# Mutating an antibody Fv against a Stentor coeruleus cystatin domain-containing protein

Target sequence: MKAGGFNAAQAATGEVQNIIEQVRNAVADQIGNVGEYRAHSFQRQVVAGTNYKVKVHIFGDQYIHIKVFVPLPYTQQPPQLSTCETGKTESDPIN

Starting heavy chain (HC) and light chain (LC) variable domains, each numbered sequentially: VH: QVQLQESGPGLVKPSETLSLTCAVSGYSISDVKGAGWIRQPPGKGLEWIGSILISGYTYYNPSLKSRVTISVDTSKNQFSLKLSSVTAADTAVYYCAGLGKSGEYFDNWGQGTLVTVSS VL: QSVLTQPPSVSAAPGQKVTISCSGSSSNIVLYSVSWYQQLPGTAPKLLIYDNNRRPSGIPDRFSGSKSGTSATLGITGLQTGDEADYYCGTLDDYLNSVFGGGTKLEIK

Folding the sequences together gives this model.
């Protein structure tokens, strides 16, 4: 029971890809063409809902890190883009 | 080493409120993710009652939600459980357990306390 | 009522290997991490495995976990008489409520 936020990074799943698809337009609004837009790895934490940090492959060696908040189902709100950081590589740790 | 210790009355009368506390030691409670309450009727499996994040946000087992309140008191380094309108079906060993850092599991468990509901 | 299904019991001889299954659904095991708990007779549960396959400090590597699709598996190799216990899987559902399996009694014969 130590203080901390997110679990260790895990390989992306189809469920994580579905989550980031729901914020694709918000990402594109911030950075333009999102290319392949393939979730590579993620970290997750429970809050009142769930925060995801996702490493996303967009093109070639280029990755981005996005943070997405998934509200609880009773709110009937879709996933929400919190931050988008460009200029990442496959090996950059998710911050 | 976080240590958790449940305390409260071992005998509760039907229709009354079961009230337990979970004292946290080894860490400041503000440095933990939260805690859950889990019970186990004699000879049966584990039943999650609810969890509380250190922020105060709670999650409750839908089957118990109308009767349960879980709270945190950071000044006393304690989590609390209240279960109202108890019946003999609420007789169980009650555990508190610390949430792991992502909130998806229970990492440190108290030793448990038996609560018997009887007249 | 258990959302996660475990066999009621399994048995094996000392030194052998056993696996314990935990069957869930796309609303829990597929979405969220699986944890496993050991409950020795007369004691509180203890975390064995978290984040599907990670061991806390002090848990020997003869305990392992895996997850595939809607199922998770706890593996125990080199069985010892002290492993006789009840084993529970746990995860979150899609409302972030915790759910446990019904438990599996491991008997060492």

All structures and binding changes described here were predicted by computation, not observed in experiments.

## Trial 1: LC V30G

LC Val30, in CDR-L1, only grazed target Glu15. Versus the starting design, our first reference, the V30G variant was predicted to be a far weaker binder. It had no reliable bound structure. So light a contact hardly explains the loss, but valine may have steadied a loop that glycine left too flexible.

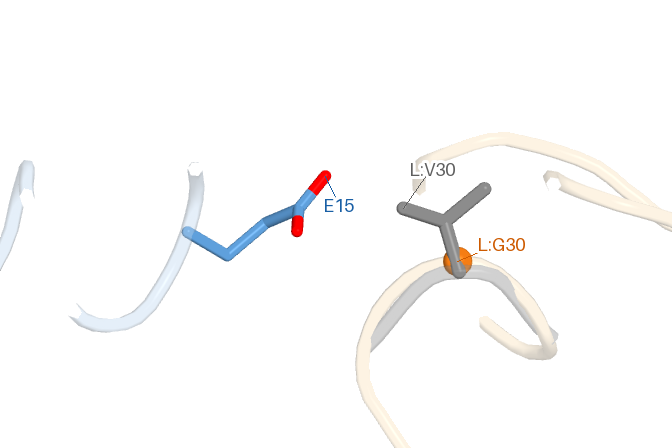
LC V30G laid onto the reference pose near target Glu15, with the old side chain gray, the new one orange and target residues blue. Throughout, dashed lines are the polar contacts of just the one model drawn; only those that persist from model to model count as bonds in the text.

## Trial 2: HC K33Y and I54V

HC Lys33, in CDR-H1, hydrogen-bonded to the backbone of target Val46, while HC Ile54, in CDR-H2, had no lasting target contact. When K33Y and I54V were introduced, predicted binding improved, and this variant became the reference.

Tyr33 lay against target Gly4 and Gly5, and Val54 stayed out of contact. Glycines leave their backbone exposed, which plausibly suited a flat ring, though this trial alone could not apportion the credit.

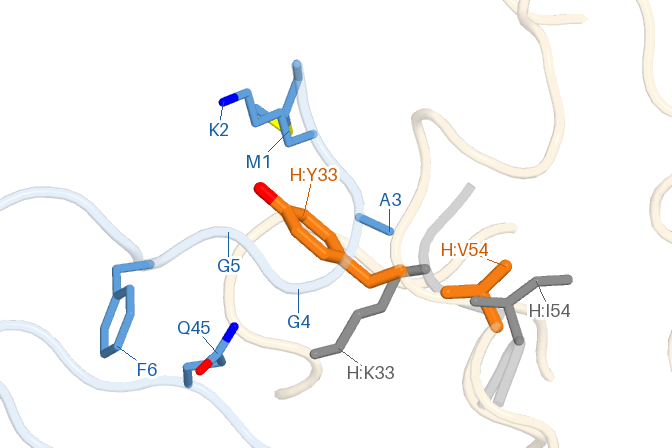
HC K33Y and I54V, with target Met1 through Phe6 and Gln45.

## Trial 3: HC V54I

HC Val54 made no persistent contact with the target. The predicted affinity conferred by restoring isoleucine roughly equaled that of the reference, so Val54 was retained. Ile54 made no steady contact either. Because this variant amounted to K33Y alone, it pointed to the tyrosine as the source of the earlier gain.

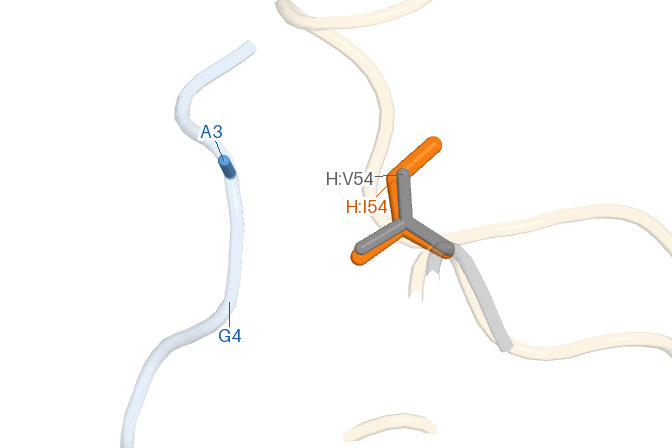
HC V54I, with target Ala3 and Gly4.

## Trial 4: HC S102Q

HC Ser102, in CDR-H3, rested against target Asn7 and shared a main-chain hydrogen bond with target Val46. Computed against the reference, S102Q was strongly negative for binding. The model could not place the variant with confidence. Backbone pairing requires a close approach, which the longer glutamine probably obstructed.

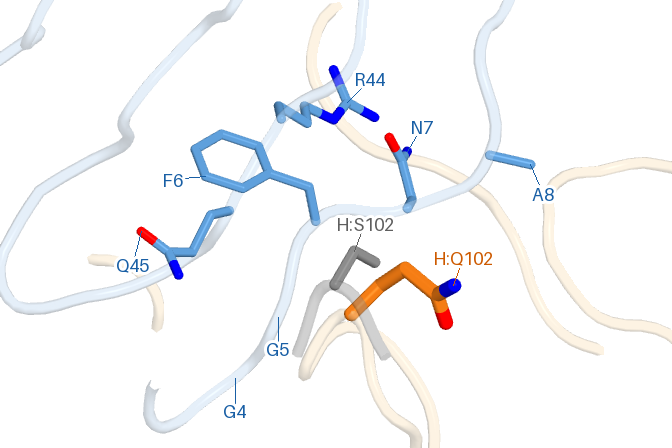
HC S102Q, with target Gly4 through Ala8, Arg44 and Gln45.

## Trial 5: HC G103V

The next CDR-H3 residue, HC Gly103, brushed target Val46. Versus the reference, the G103V variant was predicted to bind much more weakly. No dependable complex emerged. A branched side chain may have crowded the target or disfavored a backbone conformation that glycine adopts easily.

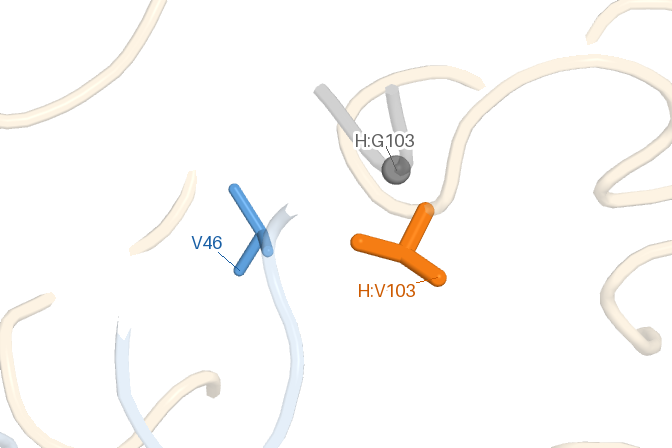
HC G103V, with target Val46.

## Trial 6: HC Y59S

HC Tyr59, in CDR-H2, packed against target Val46 and Leu72 and hydrogen-bonded to the backbone of target Val47 and Gly49. With Y59S introduced, modelled binding weakened sharply. The binding arrangement became uncertain. Serine also has a hydroxyl, but it probably could neither reach the same backbone groups nor replace the ring's hydrophobic surface.

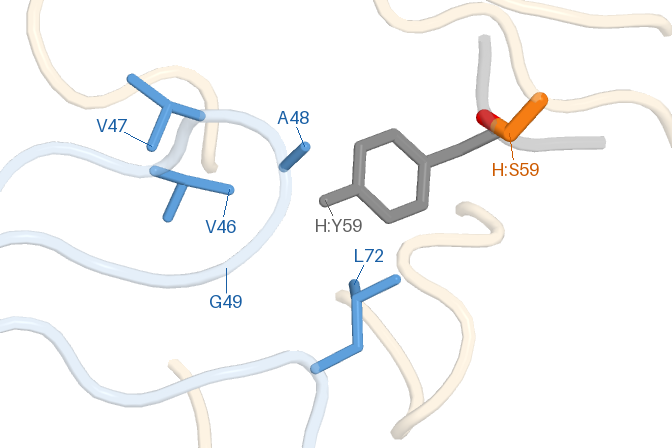
HC Y59S, with target Val46 through Gly49 and Leu72.

## Trial 7: HC Y33R and L53Y

HC Tyr33 covered target Gly4 and Gly5, and HC Leu53, in CDR-H2, leaned on target Val47. The predicted affinity conferred by Y33R with L53Y trailed far behind that of the reference. The pair yielded no trustworthy pose. Arginine traded a ring for a flexible, charged chain, while tyrosine added bulk at a hydrophobic contact, and either or both could have been responsible.

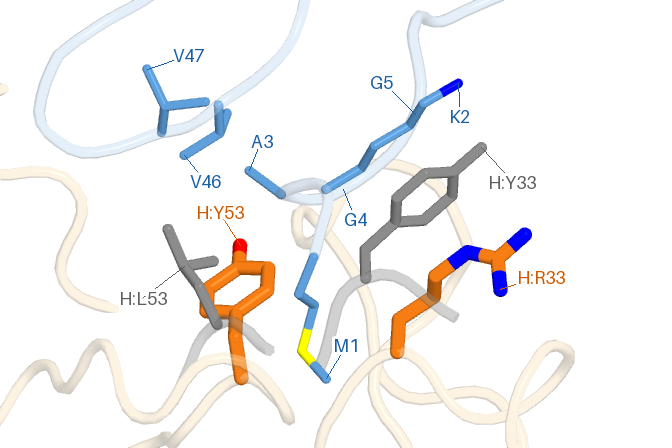
HC Y33R and L53Y, with target Met1 through Gly5, Val46 and Val47.

## Trial 8: HC S102P

HC Ser102 still touched target Asn7 and paired with the backbone of target Val46. The computed outcome of S102P was strongly negative relative to the reference. Its placement on the target was unresolved. Proline lacks an amide hydrogen and restricts backbone geometry, so it may have disrupted the pairing, besides taking up more room than serine.

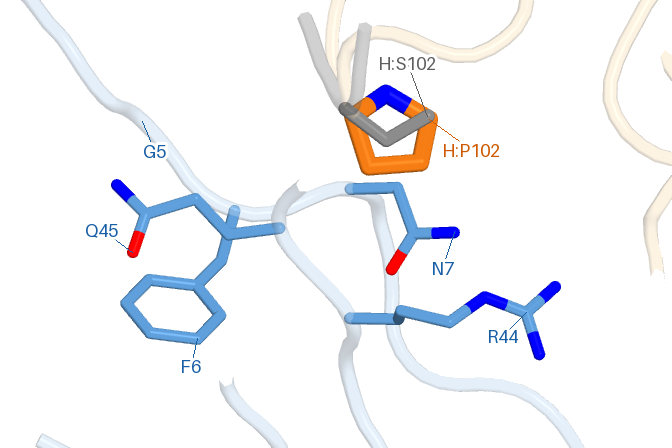
HC S102P laid onto the reference pose, with target Gly5 through Asn7, Arg44 and Gln45.

## Trial 9: HC G103S

HC Gly103 had only its marginal contact with target Val46. Versus the reference, the G103S variant was probably the weaker binder, according to the model.

Ser103 pressed against target Val46, while HC Tyr33 gained contact with target Lys2 and HC Val72 with target Met1. These added contacts did not explain the decline. Together with the larger loss for valine, the result suggested a position that needed glycine's small size or backbone freedom.

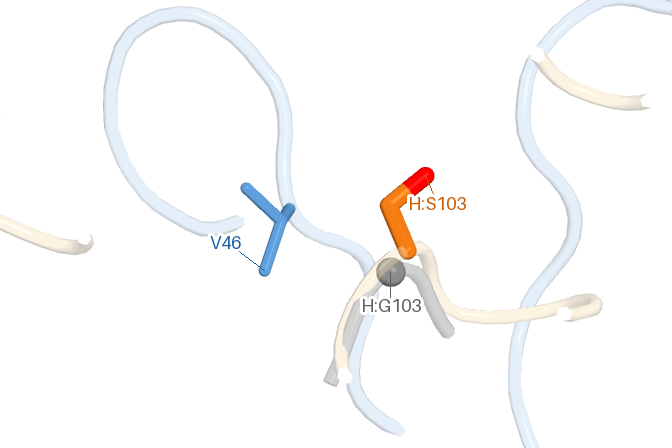
HC G103S, with target Val46.

## Trial 10: HC S102G

HC Ser102 met target Asn7 and bonded to target Val46 through its backbone. When S102G was introduced, predicted binding improved, and the variant became the reference.

Gly102 gave up the Asn7 contact but formed main-chain hydrogen bonds with both target Gly5 and Val46. HC Tyr33 also gained a hydrogen bond to the Val46 backbone, although LC Ser33 lost its bond to target Arg44. Removing the side chain probably let the loop settle closer, consistent with the losses for glutamine and proline.

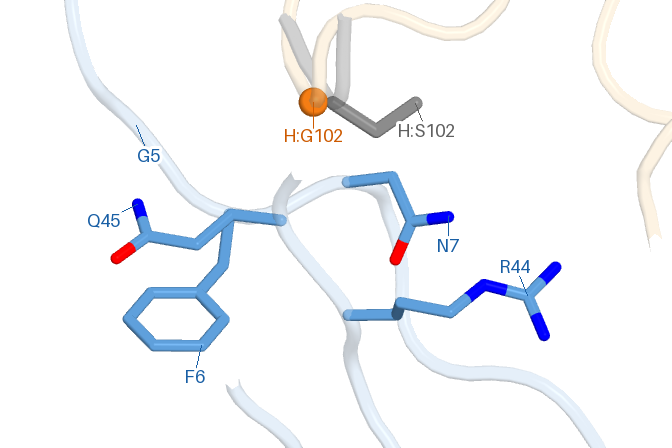
HC S102G, with target Gly5 through Asn7, Arg44 and Gln45.

## Trial 11: HC V32L and G102S

HC Val32, in CDR-H1, had no stable target contact by this stage, while HC Gly102 paired with the backbone of target Gly5 and Val46. The predicted affinity conferred by V32L with G102S trailed that of the reference.

Leu32 remained out of contact. Ser102 recovered the contact with target Asn7 and kept the Val46 bond, but lost the bond to Gly5. Reversing the previous gain could account for the decline, leaving the effect of V32L unknown.

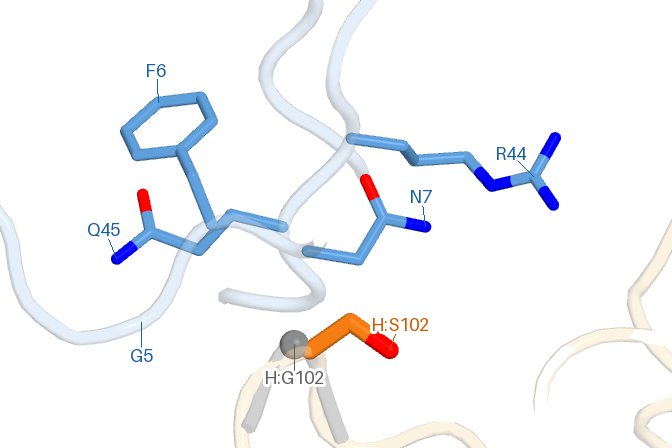
HC G102S, with target Gly5 through Asn7, Arg44 and Gln45.

## Trial 12: LC L31H

LC Leu31, in CDR-L1, lay against target Glu15, and its backbone hydrogen-bonded to target Arg44. Computed against the reference, L31H was essentially flat for binding and was not carried forward. His31 preserved both interactions. A bond made by the backbone can survive a change of side chain, which may explain the tolerance.

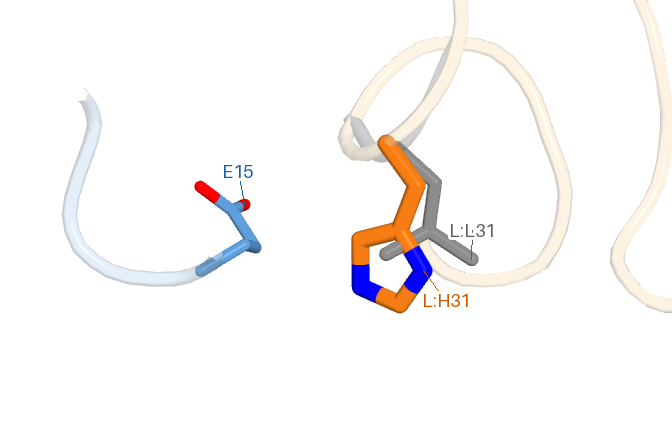
LC L31H, with target Glu15.

## Trial 13: HC Y57A

HC Tyr57, in CDR-H2, sat against target Ala48. Versus the reference, the Y57A variant was expected to be a much weaker binder. The model found no convincing way to dock it. A methyl group probably could not cover this part of the target loop as the ring had.

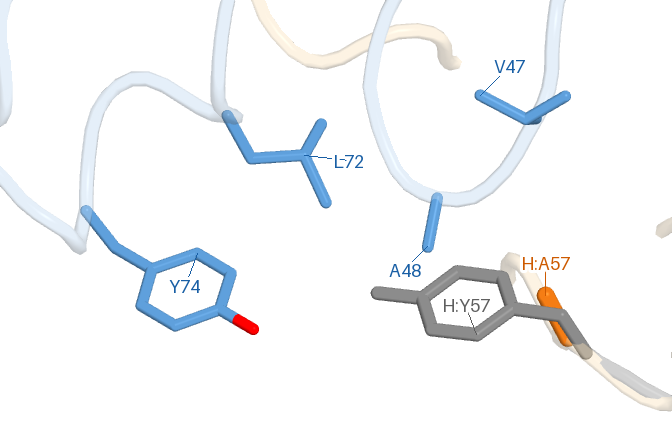
HC Y57A laid onto the reference pose, with target Val47, Ala48, Leu72 and Tyr74.

## Trial 14: LC Y95F

LC Tyr95, in CDR-L3, made glancing contact with target Leu72. With Y95F introduced, predicted binding stayed about the same, so tyrosine was kept. Phe95 rested on target Pro73. Either ring could apparently serve at this nonpolar edge, with little contribution from the hydroxyl.

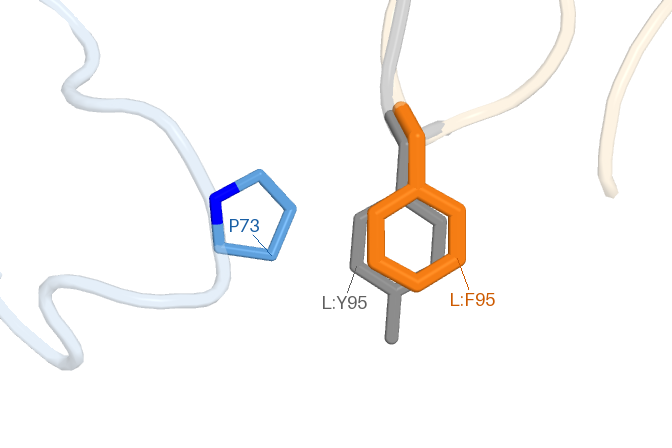
LC Y95F, with target Pro73.

## Trial 15: HC D31W and L99Y

HC Asp31, in CDR-H1, skimmed target Met1 and Lys2, and HC Leu99, in CDR-H3, had no sustained target contact. The modelled affinity conferred by D31W with L99Y fell far below that of the reference. No credible complex was obtained. Tryptophan might have crowded the target's N-terminus, or tyrosine might have disturbed the base of CDR-H3, but neither was tested alone.

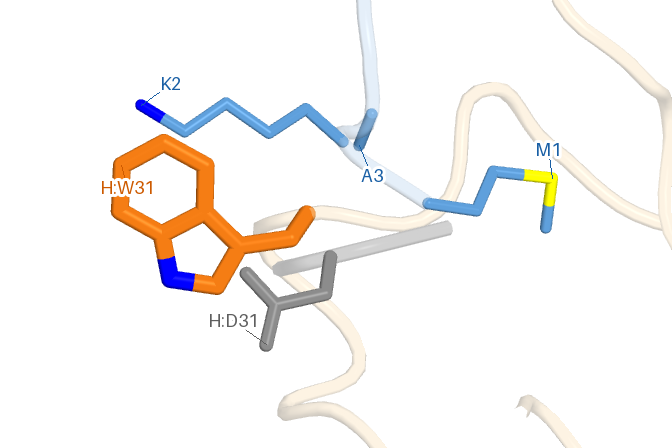
HC D31W laid onto the reference pose, with target Met1 through Ala3.

## Trial 16: LC Y32F

LC Tyr32, in CDR-L1, packed against target Arg44. Computed against the reference, Y32F was positive for binding, and the variant became the new reference.

Phe32 kept the same partner, so the contacts did not explain the gain. Aromatic rings pair well with arginine, and one possibility is that the hydroxyl had been partly buried without a compensating hydrogen bond.

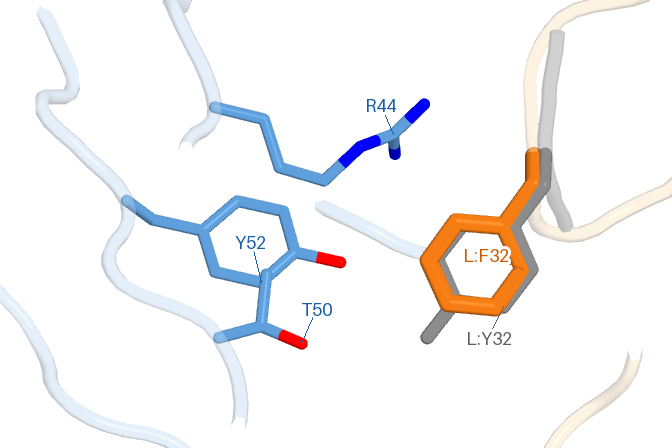
LC Y32F, with target Arg44, Thr50 and Tyr52.

## Trial 17: HC K101E

HC Lys101, in CDR-H3, lightly touched target Gly5 through Asn7. Versus the reference, the K101E variant was predicted to be about as good a binder, and lysine stayed. Glu101 skirted a longer stretch, target Lys2 through Asn7, without engaging it firmly. Such loose contact probably explained why reversing the charge mattered so little.

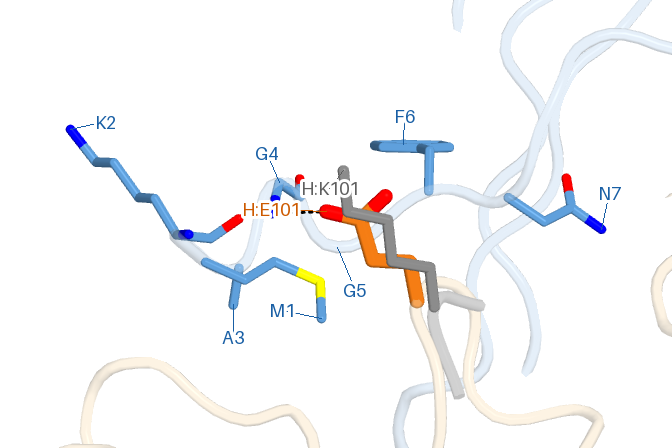
HC K101E, with target Met1 through Asn7.

## The final design and the target's preferences

The best design came from trial 16 and carried HC K33Y, I54V and S102G together with LC Y32F. It was predicted to bind far better than the starting design, with a confidently modelled interface.

Final sequences: VH: QVQLQESGPGLVKPSETLSLTCAVSGYSISDVYGAGWIRQPPGKGLEWIGSILVSGYTYYNPSLKSRVTISVDTSKNQFSLKLSSVTAADTAVYYCAGLGKGGEYFDNWGQGTLVTVSS VL: QSVLTQPPSVSAAPGQKVTISCSGSSSNIVLFSVSWYQQLPGTAPKLLIYDNNRRPSGIPDRFSGSKSGTSATLGITGLQTGDEADYYCGTLDDYLNSVFGGGTKLEIK

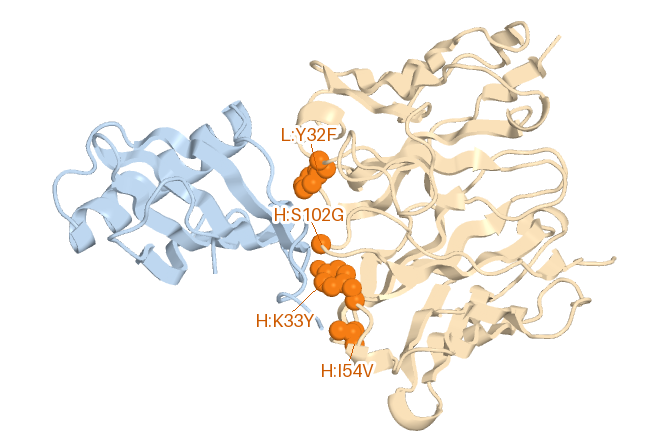
The final complex, with the target pale blue, the binder pale orange and side chains that differ from the start as orange spheres.

The predictions favored a close backbone fit to target Gly5 and Val46, with glycine at both HC 102 and HC 103. They also favored tyrosine at HC 33, where it lay against target Gly5 and Gln45 and hydrogen-bonded to the Val46 backbone.

Target Val46 through Gly49 and Leu72 called for substantial hydrophobic cover. HC Tyr57 supplied a ring, and HC Tyr59 combined packing with hydrogen bonds to the target backbone. HC Leu53 and LC Leu96 completed this patch, though neither was mutated alone.

At target Arg44, the predictions preferred phenylalanine to tyrosine at LC 32. HC Glu104, never varied, formed a salt bridge with that arginine and a hydrogen bond to target Asn7. Near target Glu15, valine was favored over glycine at LC 30.

HC 54, HC 101, LC 31 and LC 95 tolerated the substitutions tried. The predictions argued against adding side chains at HC 102 or 103, shortening HC Tyr57, HC Tyr59 or LC Val30, and introducing the HC pairs Y33R with L53Y or D31W with L99Y.